# Mutating a minibinder against a BAH domain protein

The target is a BAH domain-containing protein from Kalanchoe fedtschenkoi. Its site combines a short helix, bearing hydrophobic and acidic side chains, with neighbouring loops and strands.

Target sequence: MARRNNAAASSRQVLESLTISYDSININIKVGDDILLKPPRGLAPYVAKVTELTTDCKRGKNNNVQIRGQWYYRPEDAKGGRRSFHGKNELFLSNHVDTQSPESVEGKCKVHTFEEYLELDEVEDTDYFYRLKYDPITQGFDPDRLEV

Starting binder, 93 residues: DVDFRFSFELTGEDGGARFSFSYSDPDPDVRRIQALLRRLERRHNRDYPGASLRELAENLLESLYYLFSDFPDDPDIRRLFESLSEQARAIIR

Here is the predicted structure of the unmutated complex.
């Protein structure tokens, strides 16, 4: 008796966009968007840049939608902690990439480079910026700081 | 013989300081830095309500390291960076 061939194993397919519902509001997410994610214990939301949207597409239906994100770190969560020279909405762009469920998304925001942030005419509460890159494994910053 | 002059002020809850520089032959990079510093001056109260002058000077120093990291390695830009950084460090002491 021939062994059953399990050719129905799912394969990941790329989505162009994803629409989710949060508090009865539709949120459309695309690659390149910055999103807010629910933190575990009522802390400030996590912030990530969407790098990929994927699904298990079986028989034309989207299953197990996943959001691949590149994390931004808050100064409180990085080596050295928050210092007096860190801005309220300052983040660090990290090389940490992870996968999240759509159910974790709470909203959208915009994360700017420091030059872009300085050029804004009006700054909203959901406008963030970064001026440092951070590697959570080495706990190093780029550019490296010249003082202390 | 015409100097390009620029200054901006940081005003904390406990005092203020004026930062100045001049340049006899400004190029486009110097003018871009001036524009960014003017916007930084406007933003300091939004990001740092109630900050001391020392805290604003620390913020300026961090901003200068970042802003100048994207410019070419140019002796005139380096002199500008060093001048502003020294003025900031004098406040922090």

Binder helix 1 initially lies against target Phe114 to Val123, while helix 2 reaches target Phe85, Phe114 and Arg131. All structures and binding outcomes here are computer predictions, not measurements. Each candidate adds mutations to the current lead, initially the starting binder. Mutated positions always belong to the binder.

## L40A, R46K and Y66K

How do these mutations affect the starting binder?

Result: Predicted binding is greatly reduced, so the start remains the lead. Leu40 originally packs against target Phe114 and Leu118, Tyr66 meets Phe114 and Arg131, and Arg46 grazes Val123. The candidate cannot be placed confidently, perhaps because it loses hydrophobic cover over Phe114.

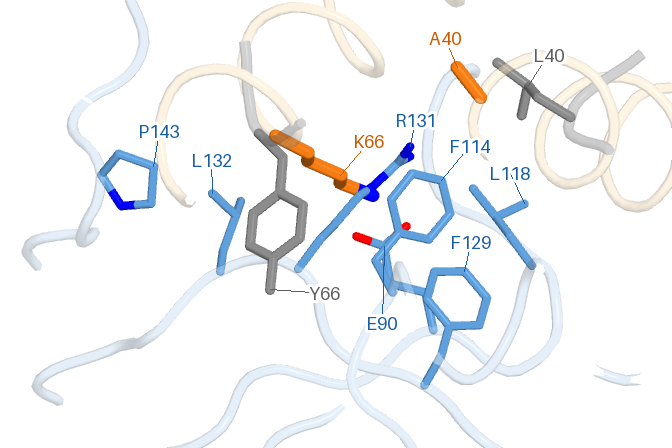
Y66K and L40A laid onto the earlier pose near target Phe114, Leu118 and Arg131, with old side chains gray, new ones orange and target residues blue. These views use one predicted model apiece and draw its polar contacts as dashes; the text follows the consensus of the predictions, so the two can differ.

## R32K, Y66V and F71Y

What follows from valine at 66 and two conservative swaps?

Result: Predicted binding is improved, and this becomes the current lead. Val66 keeps tyrosine's packing on target Phe114 and Arg131 and adds Pro143, suggesting a compact hydrophobic group suffices. Lys32 loses arginine's salt bridge to target Glu115, and neither ring at 71 makes steady contact. No mutation can be credited alone.

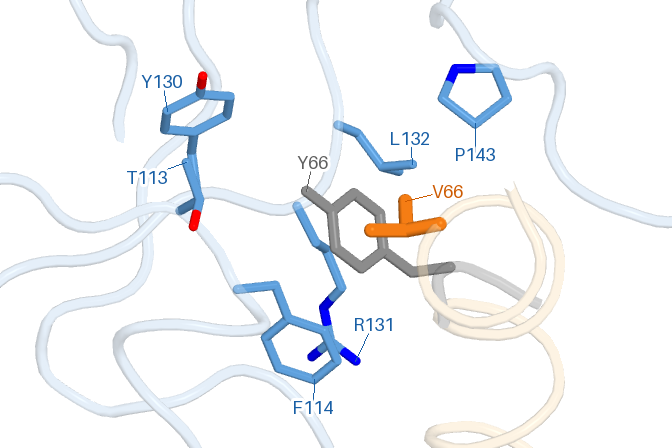
Y66V beside target Phe114, Arg131 and Pro143.

## E55A and N59S

What happens when two helix 2 side chains shrink?

Result: The candidate scores far above the current lead and replaces it. Ala55 gives up a hydrogen bond to target Ser84 but still packs there. Ser59 retains asparagine's Phe85 packing and Arg131 hydrogen bonds, adding a bond to the target's Phe85 backbone. Smaller residues may seat the helix more snugly.

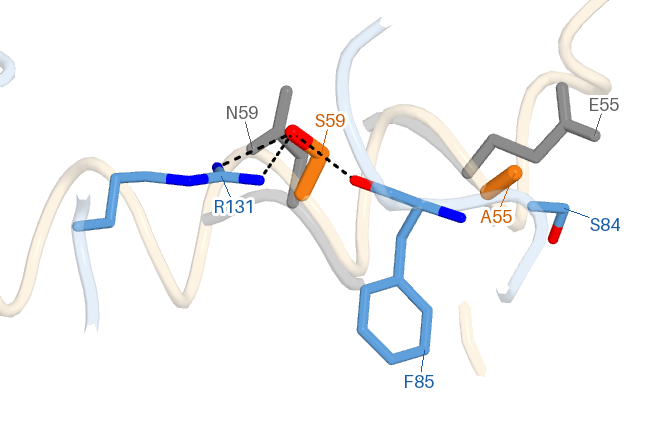
N59S and E55A with target Ser84, Phe85 and Arg131.

## A55S, E58I and F81M

How does a hydroxyl at 55 fare alongside these hydrophobic replacements?

Result: It underperforms badly in silico. Ser55 adds a hydrogen bond to target Ser84, Ile58 extends glutamate's Phe85 packing to Val148, and position 81 stays out of contact. However, binder Ser59 loses its hold on target Phe85, which may outweigh the gains.

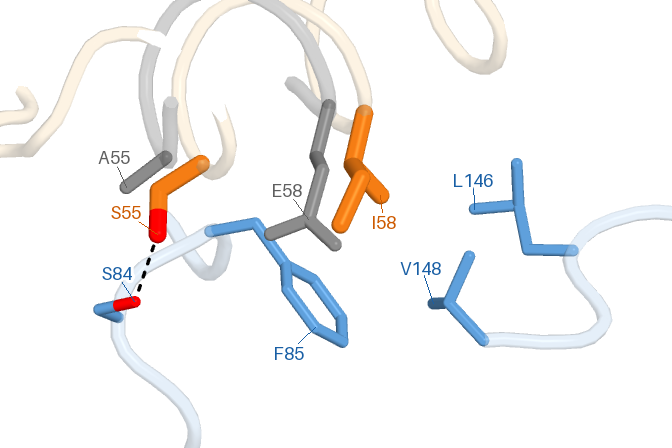
E58I and A55S near target Ser84, Phe85 and Val148.

## A55E, E58D and L67S

What about restoring Glu55 while shortening residues 58 and 67?

Result: Predicted binding is sharply reduced, with no reliable pose. In the lead, Ala55 touches target Ser84, Glu58 touches Phe85, and Leu67 covers Phe114, Glu115 and Leu118. Small, polar serine plausibly leaves that largely hydrophobic patch uncovered.

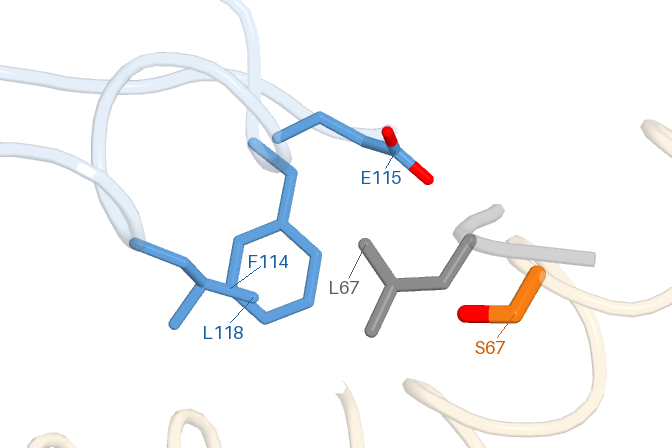
L67S opposite target Phe114, Glu115 and Leu118.

## A35E, E62I and S69R

What does redistributing charge do?

Result: This candidate outperforms the current lead in silico and is carried forward. Glu62 packs only on target Arg131, whereas Ile62 also reaches Phe85, Leu132 and Leu146. Arg69 forms a salt bridge with target Asp142, where serine had no steady contact; position 35 remains unengaged. Both gains may contribute, despite binder Ser59 losing its bond to the Phe85 backbone.

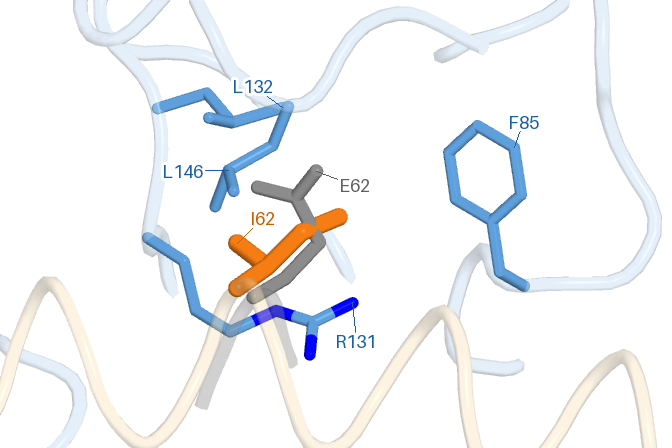
E62I among target Phe85, Arg131, Leu132 and Leu146.

## K32F, S63M and V66E

How does the interface respond to larger side chains at 63 and 66 and a ring at 32?

Result: The design scores far below the current lead and adopts a different pose. Phe32 loses the salt bridges Lys32 by now makes with target Glu115 and Glu119. Met63 loses serine's Phe114 packing and Arg131 hydrogen bond, while Glu66 leaves Arg131 to bond with target Tyr117. Bulk and charge may not fit the original seat.

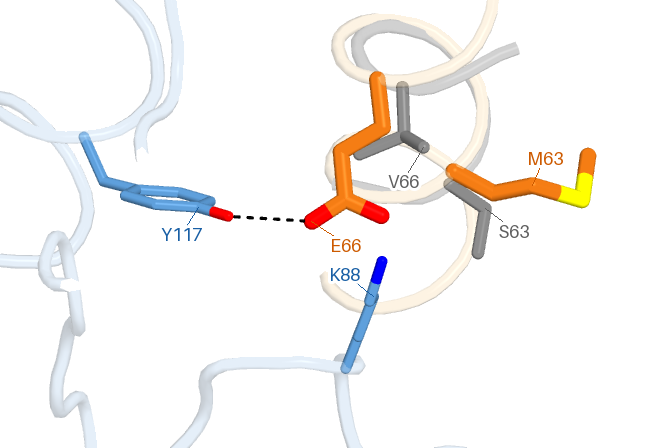
V66E and S63M near target Lys88 and Tyr117, with the old binder laid onto the new pose.

## L36F, R46Q and Y71F

What comes of an aromatic 36, a neutral 46 and removing the hydroxyl at 71?

Result: Predicted binding is much reduced. Phe36 packs on target Glu115 and Leu118 as leucine does, and Phe71 loses a faint Glu115 contact. The likelier cost is at 46, where the lead's arginine bonds to the target's Val123 backbone and pairs with Asp125. Glutamine merely brushes Lys88 and Val123.

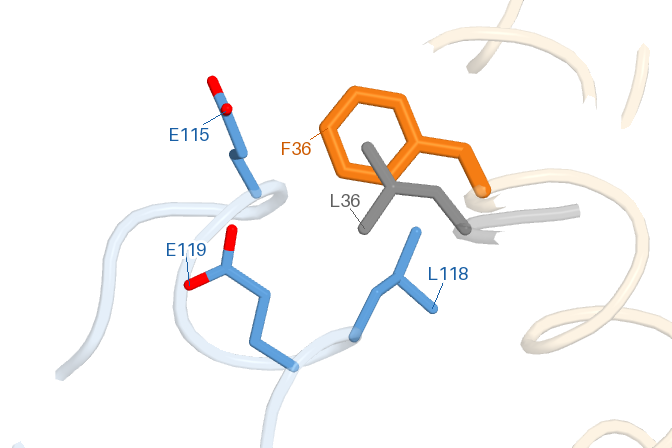
L36F beside target Glu115, Leu118 and Glu119.

## R46Q, D47S and A51D

How does Gln46 fare with different partners?

Result: The candidate falls far below the current lead. Gln46 again loses the bonds to target Val123 and Asp125. Ser47 keeps aspartate's hydrogen bonds to target Lys88 and Tyr117 but not its Tyr117 packing, and Asp51 loses a marginal Ser84 contact. The repeat points to Arg46 without isolating it.

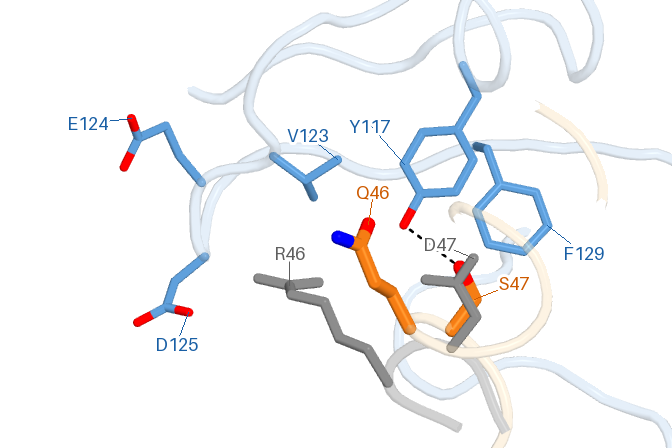
D47S and R46Q near target Tyr117, Val123 and Asp125.

## R39A and S63F

What if one side chain shrinks while another grows?

Result: Predicted binding is severely reduced, and the pose becomes uncertain. Arg39 normally bonds to the target backbone from Leu118 to Leu120 and pairs with Asp121; alanine can do neither. Phenylalanine may also crowd the space Ser63 occupies beside target Phe114 and Arg131.

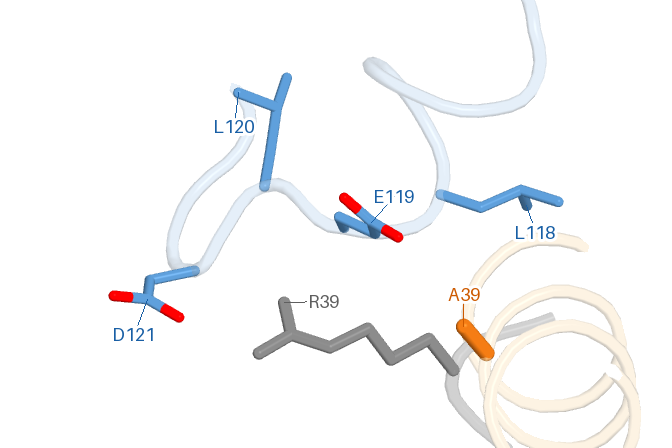
R39A facing target Leu118, Glu119, Leu120 and Asp121.

## R46F and F81A

What does moving an aromatic ring from 81 to 46 do?

Result: In silico, it underperforms by a wide margin. Phe46 packs on target Lys88 and Val123 but cannot supply arginine's hydrogen bond or salt bridge. Ala81 loses only a glancing contact with target Arg145, though it could also loosen the binder's fold.

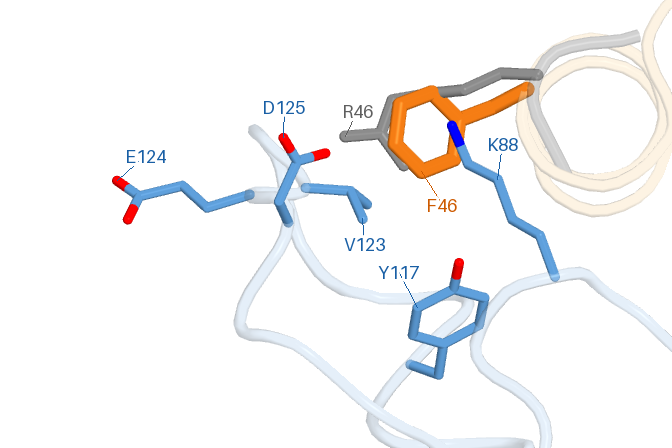
R46F with target Lys88, Val123 and Asp125.

## L36N, L61A and Y71F

How does a polar 36 behave alongside Ala61 and Phe71?

Result: It scores far below the current lead. Asn36 abandons leucine's packing on target Leu118 and scarcely reaches Glu115. Binder Arg39 also loses bonds to target Glu119, Leu120 and Asp121, suggesting Leu36 helps position it. Ala61, like leucine, makes no steady contact, and Phe71 again leaves Glu115.

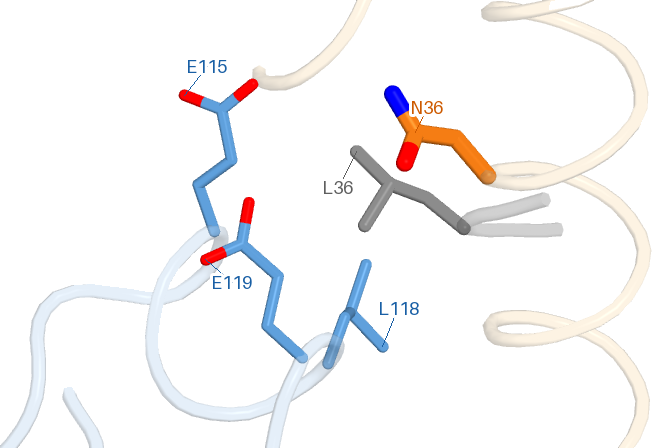
L36N near target Glu115, Leu118 and Glu119.

## R39K, R43W and Y71F

What follows from exchanging two arginines, together with Phe71?

Result: Predicted binding is greatly reduced. Lys39 pairs with target Glu119 rather than Asp121, and Trp43 spreads onto Phe114 and Phe129, but both lose arginine's backbone hydrogen bonds. Charge or packing alone seems a poor substitute for the guanidinium group. Phe71 again loses its faint Glu115 contact.

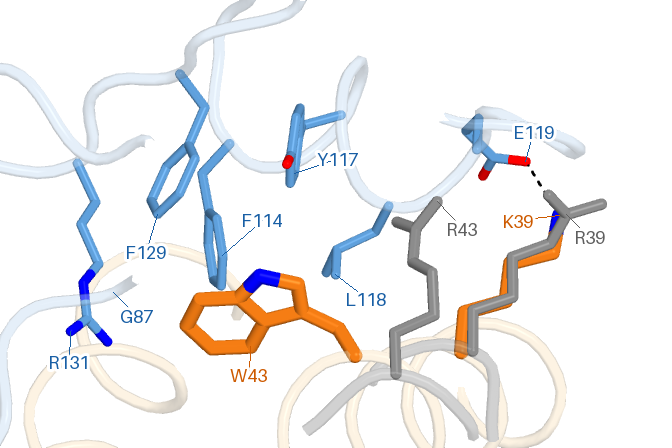
R43W and R39K around target Phe114, Tyr117, Leu118, Glu119 and Phe129.

## R39F and Y65W

What do new rings at 39 and 65 bring?

Result: The candidate heavily underperforms in silico. Phe39 preserves packing on target Leu118 and Glu119 but none of arginine's polar bonds, a loss that may matter in every replacement here. Trp65 keeps tyrosine's contact with target Pro143 and loses Arg145.

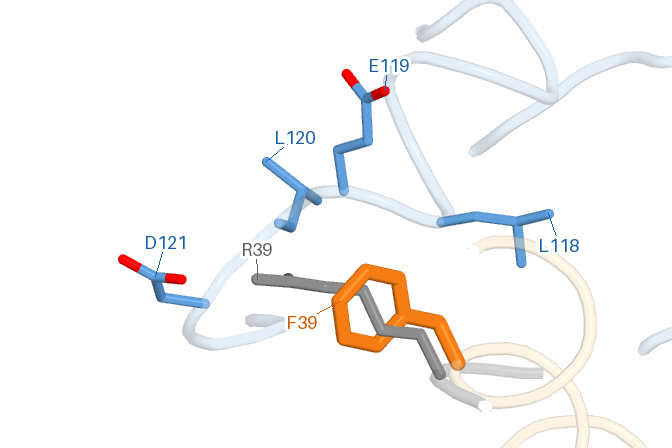
R39F beside target Leu118, Glu119, Leu120 and Asp121.

## E58L, I62V and Y65L

How does an aliphatic trio on helix 2 compare?

Result: It scores far below the current lead. Leu58 touches target Phe85 as glutamate does, but shorter Val62 no longer reaches it, and Leu65 keeps Pro143 while losing Arg145. These modest changes only partly explain so large a drop.

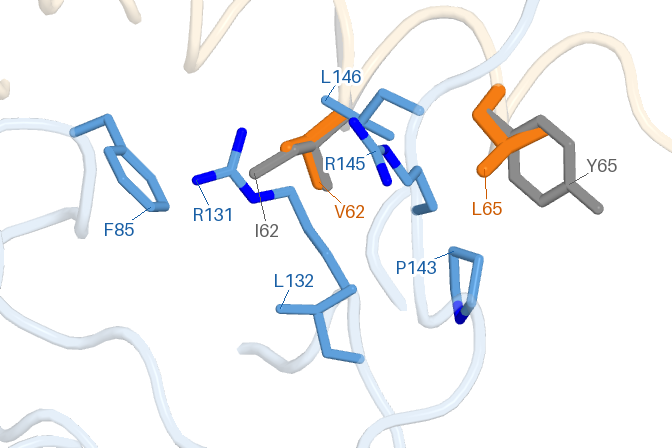
I62V and Y65L near target Phe85, Arg131, Pro143, Arg145 and Leu146.

## What the target wants

The best design carries R32K, A35E, E55A, N59S, E62I, Y66V, S69R and F71Y. It scores far above the start, with a confidently predicted interface, though real binding is untested.

Final sequence: DVDFRFSFELTGEDGGARFSFSYSDPDPDVRKIQELLRRLERRHNRDYPGASLRALAESLLISLYVLFRDYPDDPDIRRLFESLSEQARAIIR

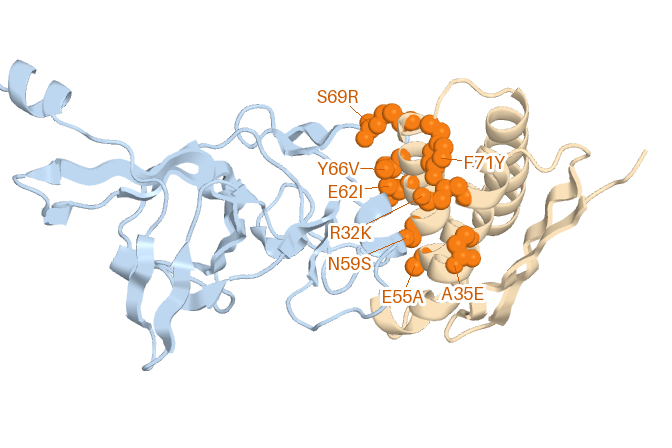
The final complex, with the target pale blue, the binder pale orange and side chains that differ from the start as orange spheres.

Because mutations come in groups, individual preferences are inferences. On helix 1, the predictions favor arginines at 39, 43 and 46, bonding to the target backbone between Tyr117 and Val123, with Arg39 and Arg46 also pairing with Asp121 and Asp125. Binder leucines at 36, 40 and 67 cover target Phe114 and Leu118.

On helix 2, they favor small residues at 55, 59 and 63, isoleucine at 62 against target Phe85 and Leu146, valine at 66, tyrosine at 65 and arginine at 69 facing target Asp142.

They argue against replacing the helix 1 arginines, adding bulk at 63, charging 66, or making 36 and 67 polar. Every candidate that replaces Glu58 or Tyr71 also scores lower, for reasons the contacts leave unclear.